Biochemist: How does a small helical binder hold a surface where hydrophobic strands lie among loops crowded with carboxylates? The target is an Imm33-like domain-containing protein from Acinetobacter.

Its sequence is: MVAVALDSLGKIPITGIRNILEEGENISWFFYCGEFSEDDDFFKPMHISHLENYLPEVIPYLALEEGFRFVIDKQGYEDVWKEE

The starting minibinder is: QSLLELFARIFRPEYERALAFYRGSGVAELLTPAQRERLERLIAEGNEADFYVAFRRILRENGLARYLSQF

Structural biologist: It has to cover the nonpolar surface while accommodating those charges. Every structure and outcome here comes from computation, with no assay behind it. Each round is compared with the template, the best design so far.

Biochemist: Take R57→E. Binder R57, on helix 3, forms a salt bridge with target D73 and rests against Y77. How does the variant stack up?

Structural biologist: Far behind the template in predicted binding, with no reliable pose. The likely cause is that an attraction to target D73 becomes a repulsion.

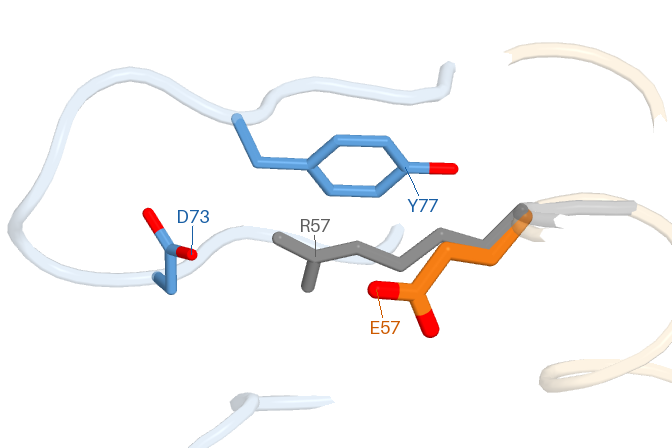
R57→E overlaid on the template's pose near target D73 and Y77, with the old side chain gray, the new one orange and target residues blue. Here and below, any dashes link polar atoms that lie close in one sampled model; the discussion ignores those that don't recur across predictions.

Biochemist: Binder E14, on helix 1, pairs with target R69 but also lies against the like-charged E83. What happens with E14→K?

Structural biologist: Predicted binding drops sharply, and the binder cannot be placed with confidence. Pairing with target R69 may matter more than relieving repulsion from E83.

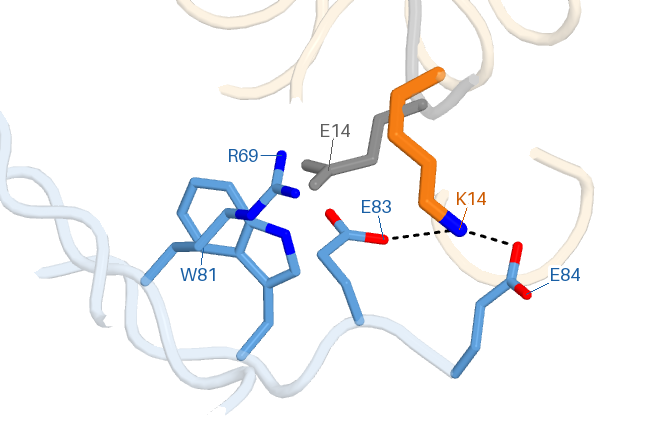
E14→K with target R69, W81, E83 and E84.

Biochemist: Binder L6, on helix 1, touches target I27 and F30. Does L6→Y gain or lose affinity?

Structural biologist: It loses a great deal of predicted affinity. No dependable pose emerges, so I can only infer that the larger, more polar ring fits this spot poorly.

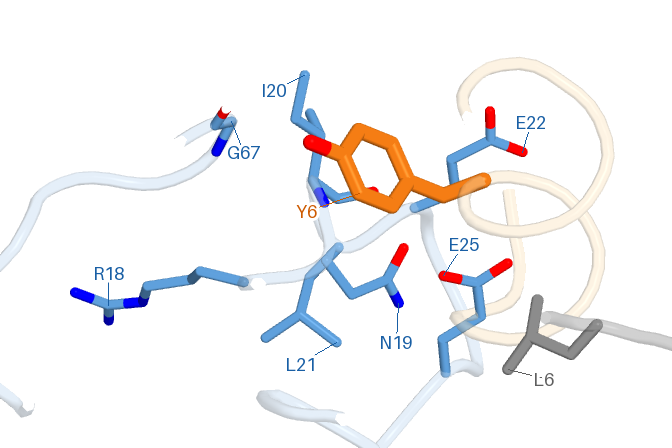
L6→Y overlaid on the template's pose, near target N19, L21, E22 and E25.

Biochemist: Binder L4 touches target F36 and E38, while binder Y52 lies against target W81 and hydrogen-bonds to E83. Would L4→T/Y52→V loosen the grip?

Structural biologist: No, the predicted grip tightens greatly, and this becomes the template. T4 keeps leucine's neighbours and adds hydrogen bonds to the backbone of target D39 and D40, while binder S2 also bonds to D40. V52 only grazes target W81, and helix 1 gives up some packing elsewhere. A small polar residue plausibly suits the acidic loop, but neither substitution can be credited alone.

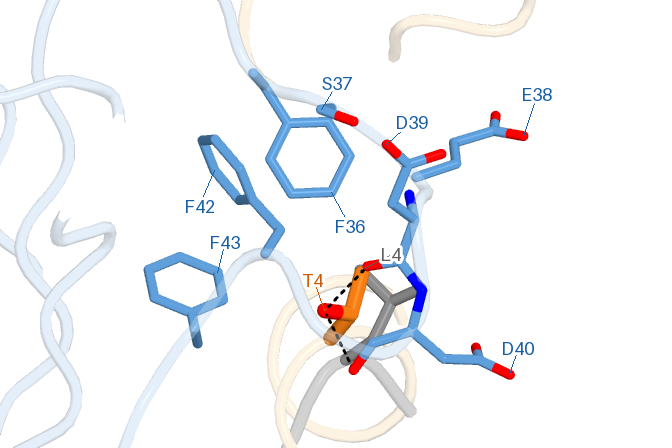
L4→T beside target F36, E38, D39 and D40.

Biochemist: Binder R56, on helix 3, pairs with target D79 and lies against W81. Where does R56→M rank?

Structural biologist: Far below the template in the predictions, without a trustworthy pose. Methionine offers a long chain but no charge, which suggests that the salt bridge matters.

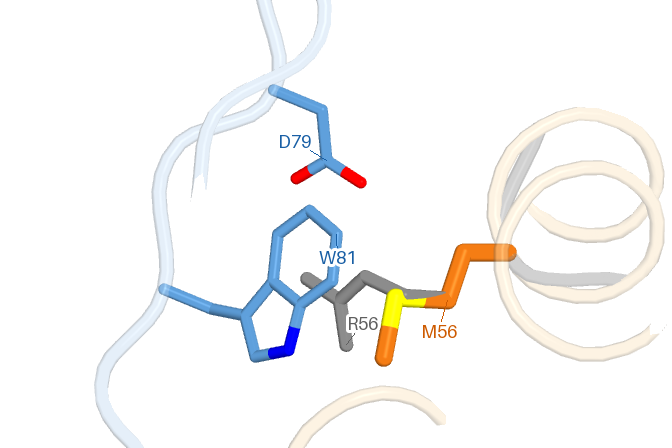
R56→M overlaid on the template's pose, with target D79 and W81.

Biochemist: Binder I58, also on helix 3, has no lasting contact with the target. What does I58→A do to binding?

Structural biologist: Predicted binding increases, and the substitution is kept. A58 makes no steady contact either, but on binder helix 2, R38 and R41 gain salt bridges to target E35, with binder E45 also coming near that acid. Perhaps the smaller side chain lets the helices settle differently.

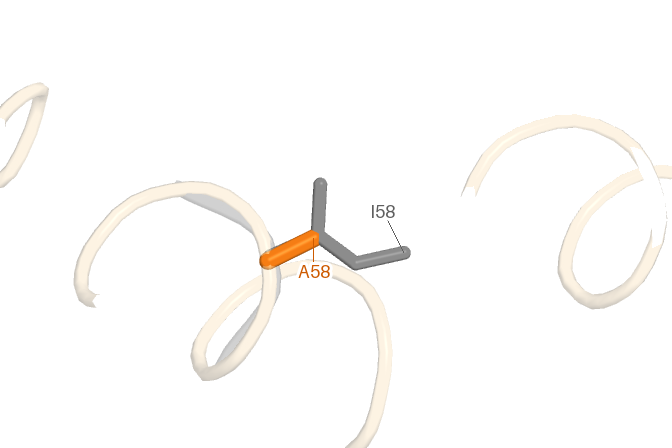
I58→A, with no target residue close enough to draw.

Biochemist: Binder T4 now nestles against target F36, E38, D39 and D40, bonding to the backbone of D39. Is affinity gained or lost with T4→R?

Structural biologist: Predicted affinity is lost, so threonine stays. R4 forms a salt bridge with target D40 and bonds to the backbone of E38, but touches less of the loop. In this template, the charge pair apparently does not repay the lost fit.

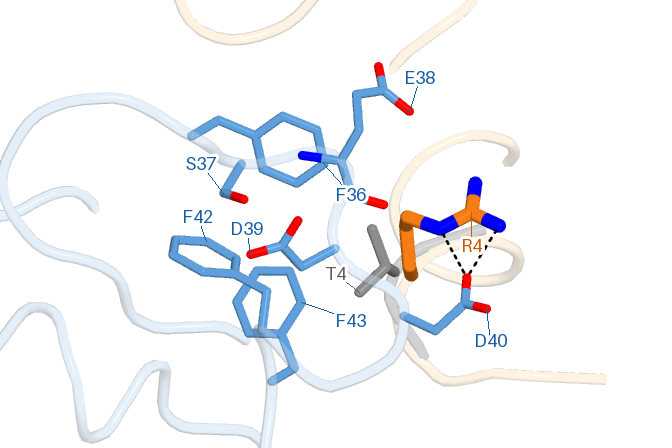
T4→R beside target F36, E38, D39 and D40.

Biochemist: Back to binder R57, with its contacts to target D73 and Y77. Would R57→V weaken the hold?

Structural biologist: Yes, the modelled hold weakens greatly. Valine still touches target Y77, but the bridge to D73 is gone. Together with the glutamate result, that points to a need for positive charge here.

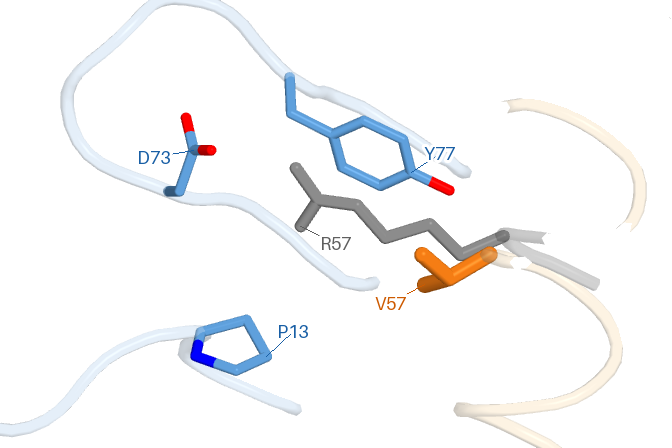
R57→V with target P13, D73 and Y77.

Biochemist: Binder E5 sits near the like-charged target D40. Binder E14 pairs with target R69 and, in this template, hydrogen-bonds to W81. How does E5→R/E14→D compare?

Structural biologist: It falls behind in predicted binding. R5 just brushes target D40, and D14 keeps the bridge to target R69 but loses the bond to W81. Binder R9 gains bridges to target E22 and E25, evidently without compensating. Aspartate's shorter reach may be the cost, though the substitutions cannot be separated.

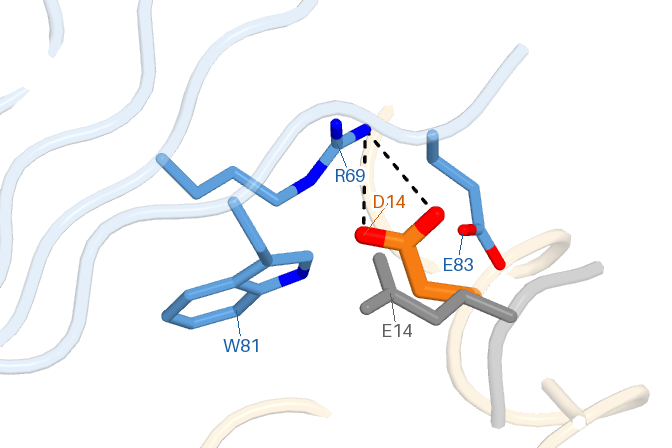
E14→D with target R69, W81 and E83.

Biochemist: Binder T4 fits against the acidic loop, and binder R38 pairs with target E35. What follows from T4→H/R38→P?

Structural biologist: Computed binding decreases steeply, and the pose is uncertain. Proline removes a charge and could disrupt helix 2, while histidine could crowd the loop. Either or both may be responsible.

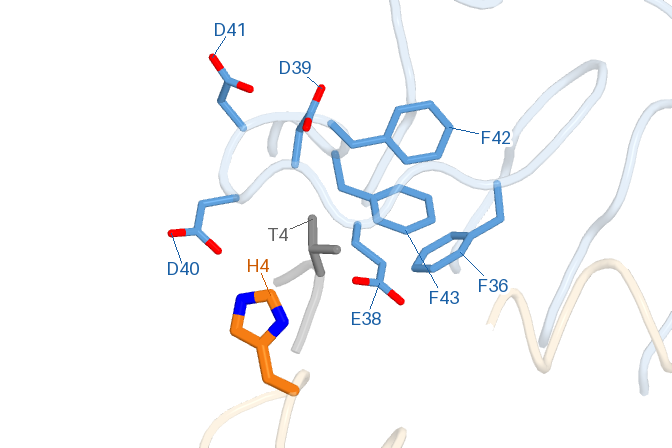
T4→H overlaid on the template's pose, near target F36, E38, D39 and D40.

Biochemist: Binder F11, on helix 1, leans on target I17 and R69. Which way does affinity move with F11→M?

Structural biologist: It is predicted to rise, and this becomes the template. Methionine only skims those residues, while binder T4 regains its bond to the backbone of target D40. A flexible side chain might let the helix seat better, but the local contacts do not explain the gain.

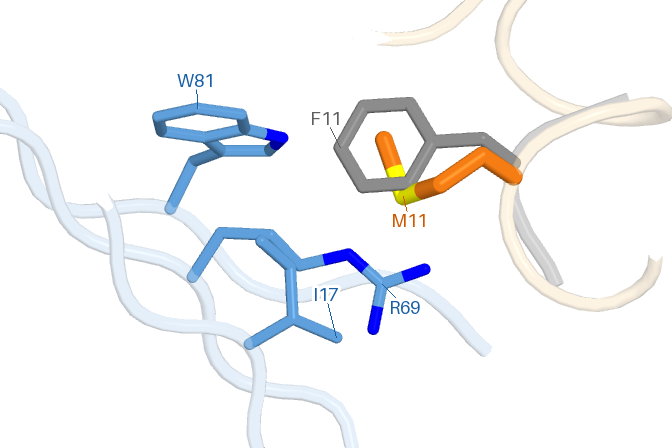
F11→M with target I17, R69 and W81.

Biochemist: With binder T4 now bonded to the backbone of both target D39 and D40, would T4→R cost this template any grip?

Structural biologist: No, the expected grip stays about the same, and the template is retained. R4 again pairs with target D40 and bonds to the backbone of E38. Binder S2 lets go of target D40, while binder R9 gains a bridge to target E22. These trades may cancel, and the contrast with the earlier round suggests that a substitution's effect depends on its background.

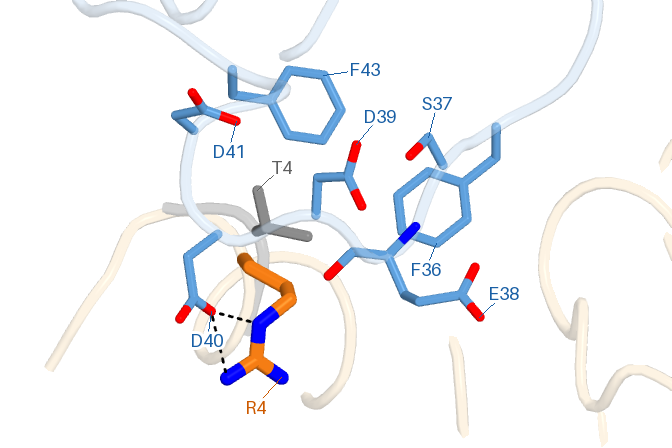
T4→R among target F36, E38, D39, D40 and D41.

Biochemist: Binder E14 still contacts target R69, W81 and E83. How does E14→W measure up?

Structural biologist: Far behind on predicted binding. Tryptophan lies against target R69 and hydrogen-bonds to E83, but the salt bridge and the bond to W81 disappear, along with some distant contacts. All the variants here are consistent with a need for both glutamate's charge and its length.

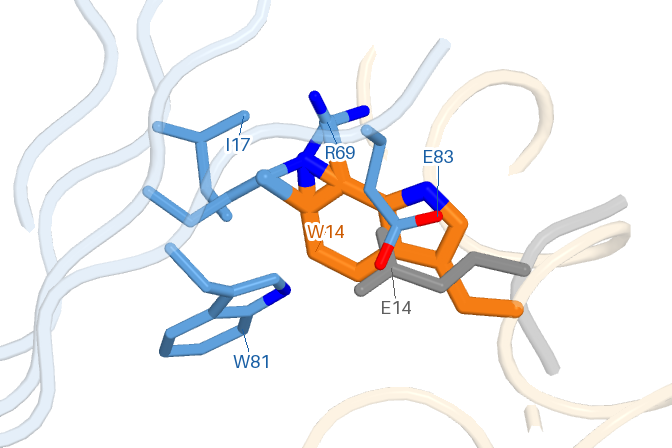
E14→W with target I17, R69, W81 and E83.

Biochemist: Binder A8, on helix 1, has no steady partner, and binder V53, on helix 3, touches target V71. What happens with A8→R/V53→P?

Structural biologist: Predicted binding stays about level, so neither is carried forward. Binder R8 and A49 pick up target F36, while binder N47 loses its bond to that backbone. P53 makes only glancing contact with target V71 and W81. Proline usually strains a helix, so gains elsewhere may be masking a cost.

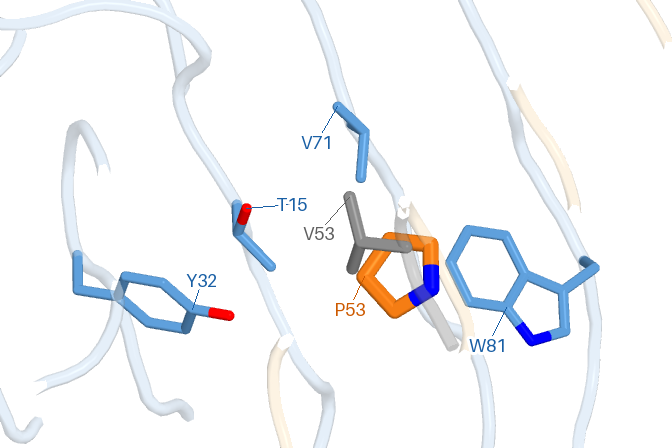
V53→P with target T15, Y32, V71 and W81.

Biochemist: Binder I10, on helix 1, rests on target F30, and binder V53 on target V71. Does I10→V/V53→E gain or lose affinity?

Structural biologist: It is predicted to lose heavily. The binder shifts, and neither new residue keeps a steady target contact. Shortening one hydrophobic side chain and putting a carboxylate opposite a valine could both contribute.

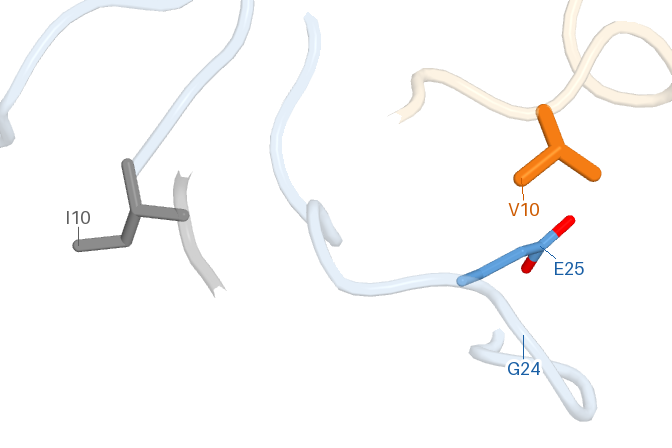
I10→V near target G24 and E25, with the old binder overlaid on the new pose.

Biochemist: Binder G46, in the loop before helix 3, lightly touches target E38. Would G46→N loosen the grip?

Structural biologist: No, the computed grip is essentially unchanged, and glycine stays. N46 finds no lasting partner, though binder I10 now touches target N19. Position 46 probably contributes little to the interface.

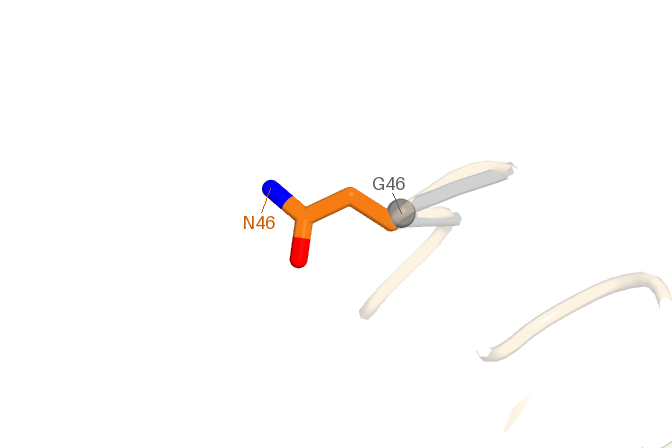
G46→N, with no target residue near enough to show.

Biochemist: Which design comes out best overall?

Structural biologist: The one carrying L4→T/F11→M/Y52→V/I58→A. It has a confidently modelled interface and is predicted to bind far better than the start.

Its sequence is: QSLTELFARIMRPEYERALAFYRGSGVAELLTPAQRERLERLIAEGNEADFVVAFRRALRENGLARYLSQF

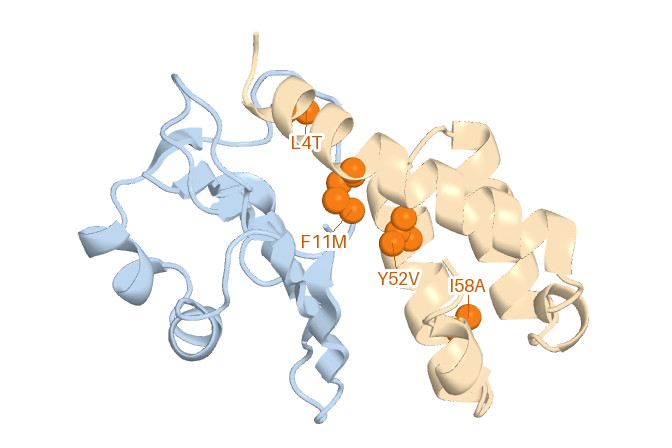
The whole final complex, with the target pale blue, the binder pale orange and side chains that differ from the start as orange spheres.

Biochemist: So what does this target want from a binder?

Structural biologist: The predictions favor a hydrophobic face on helix 1, with binder L3, L6, F7 and I10 covering the patch around target I27, F30 and F43. F7 lies at its heart, although no round tests it. On helix 3, binder V53 meets target V71, and the untested D50 hydrogen-bonds to target Y32 and the backbone of F36.

Around that patch, they favor matched charges: glutamate at binder position 14 for target R69, and arginines at 56 and 57 for target D79 and D73. Binder R60 also pairs with target D79, and binder R38 and R41 with target E35. They also favor methionine at 11, alanine at 58 and, as a pair, valine at 52 with a threonine at 4 that reaches the acidic loop's backbone.

They argue against removing or reversing the charges at 14, 56 and 57, and against tyrosine at 6. Less certainly, because these came paired with other substitutions, they discourage a shorter side chain at 10 or 14, an acid at 53, histidine at 4 and proline at 38.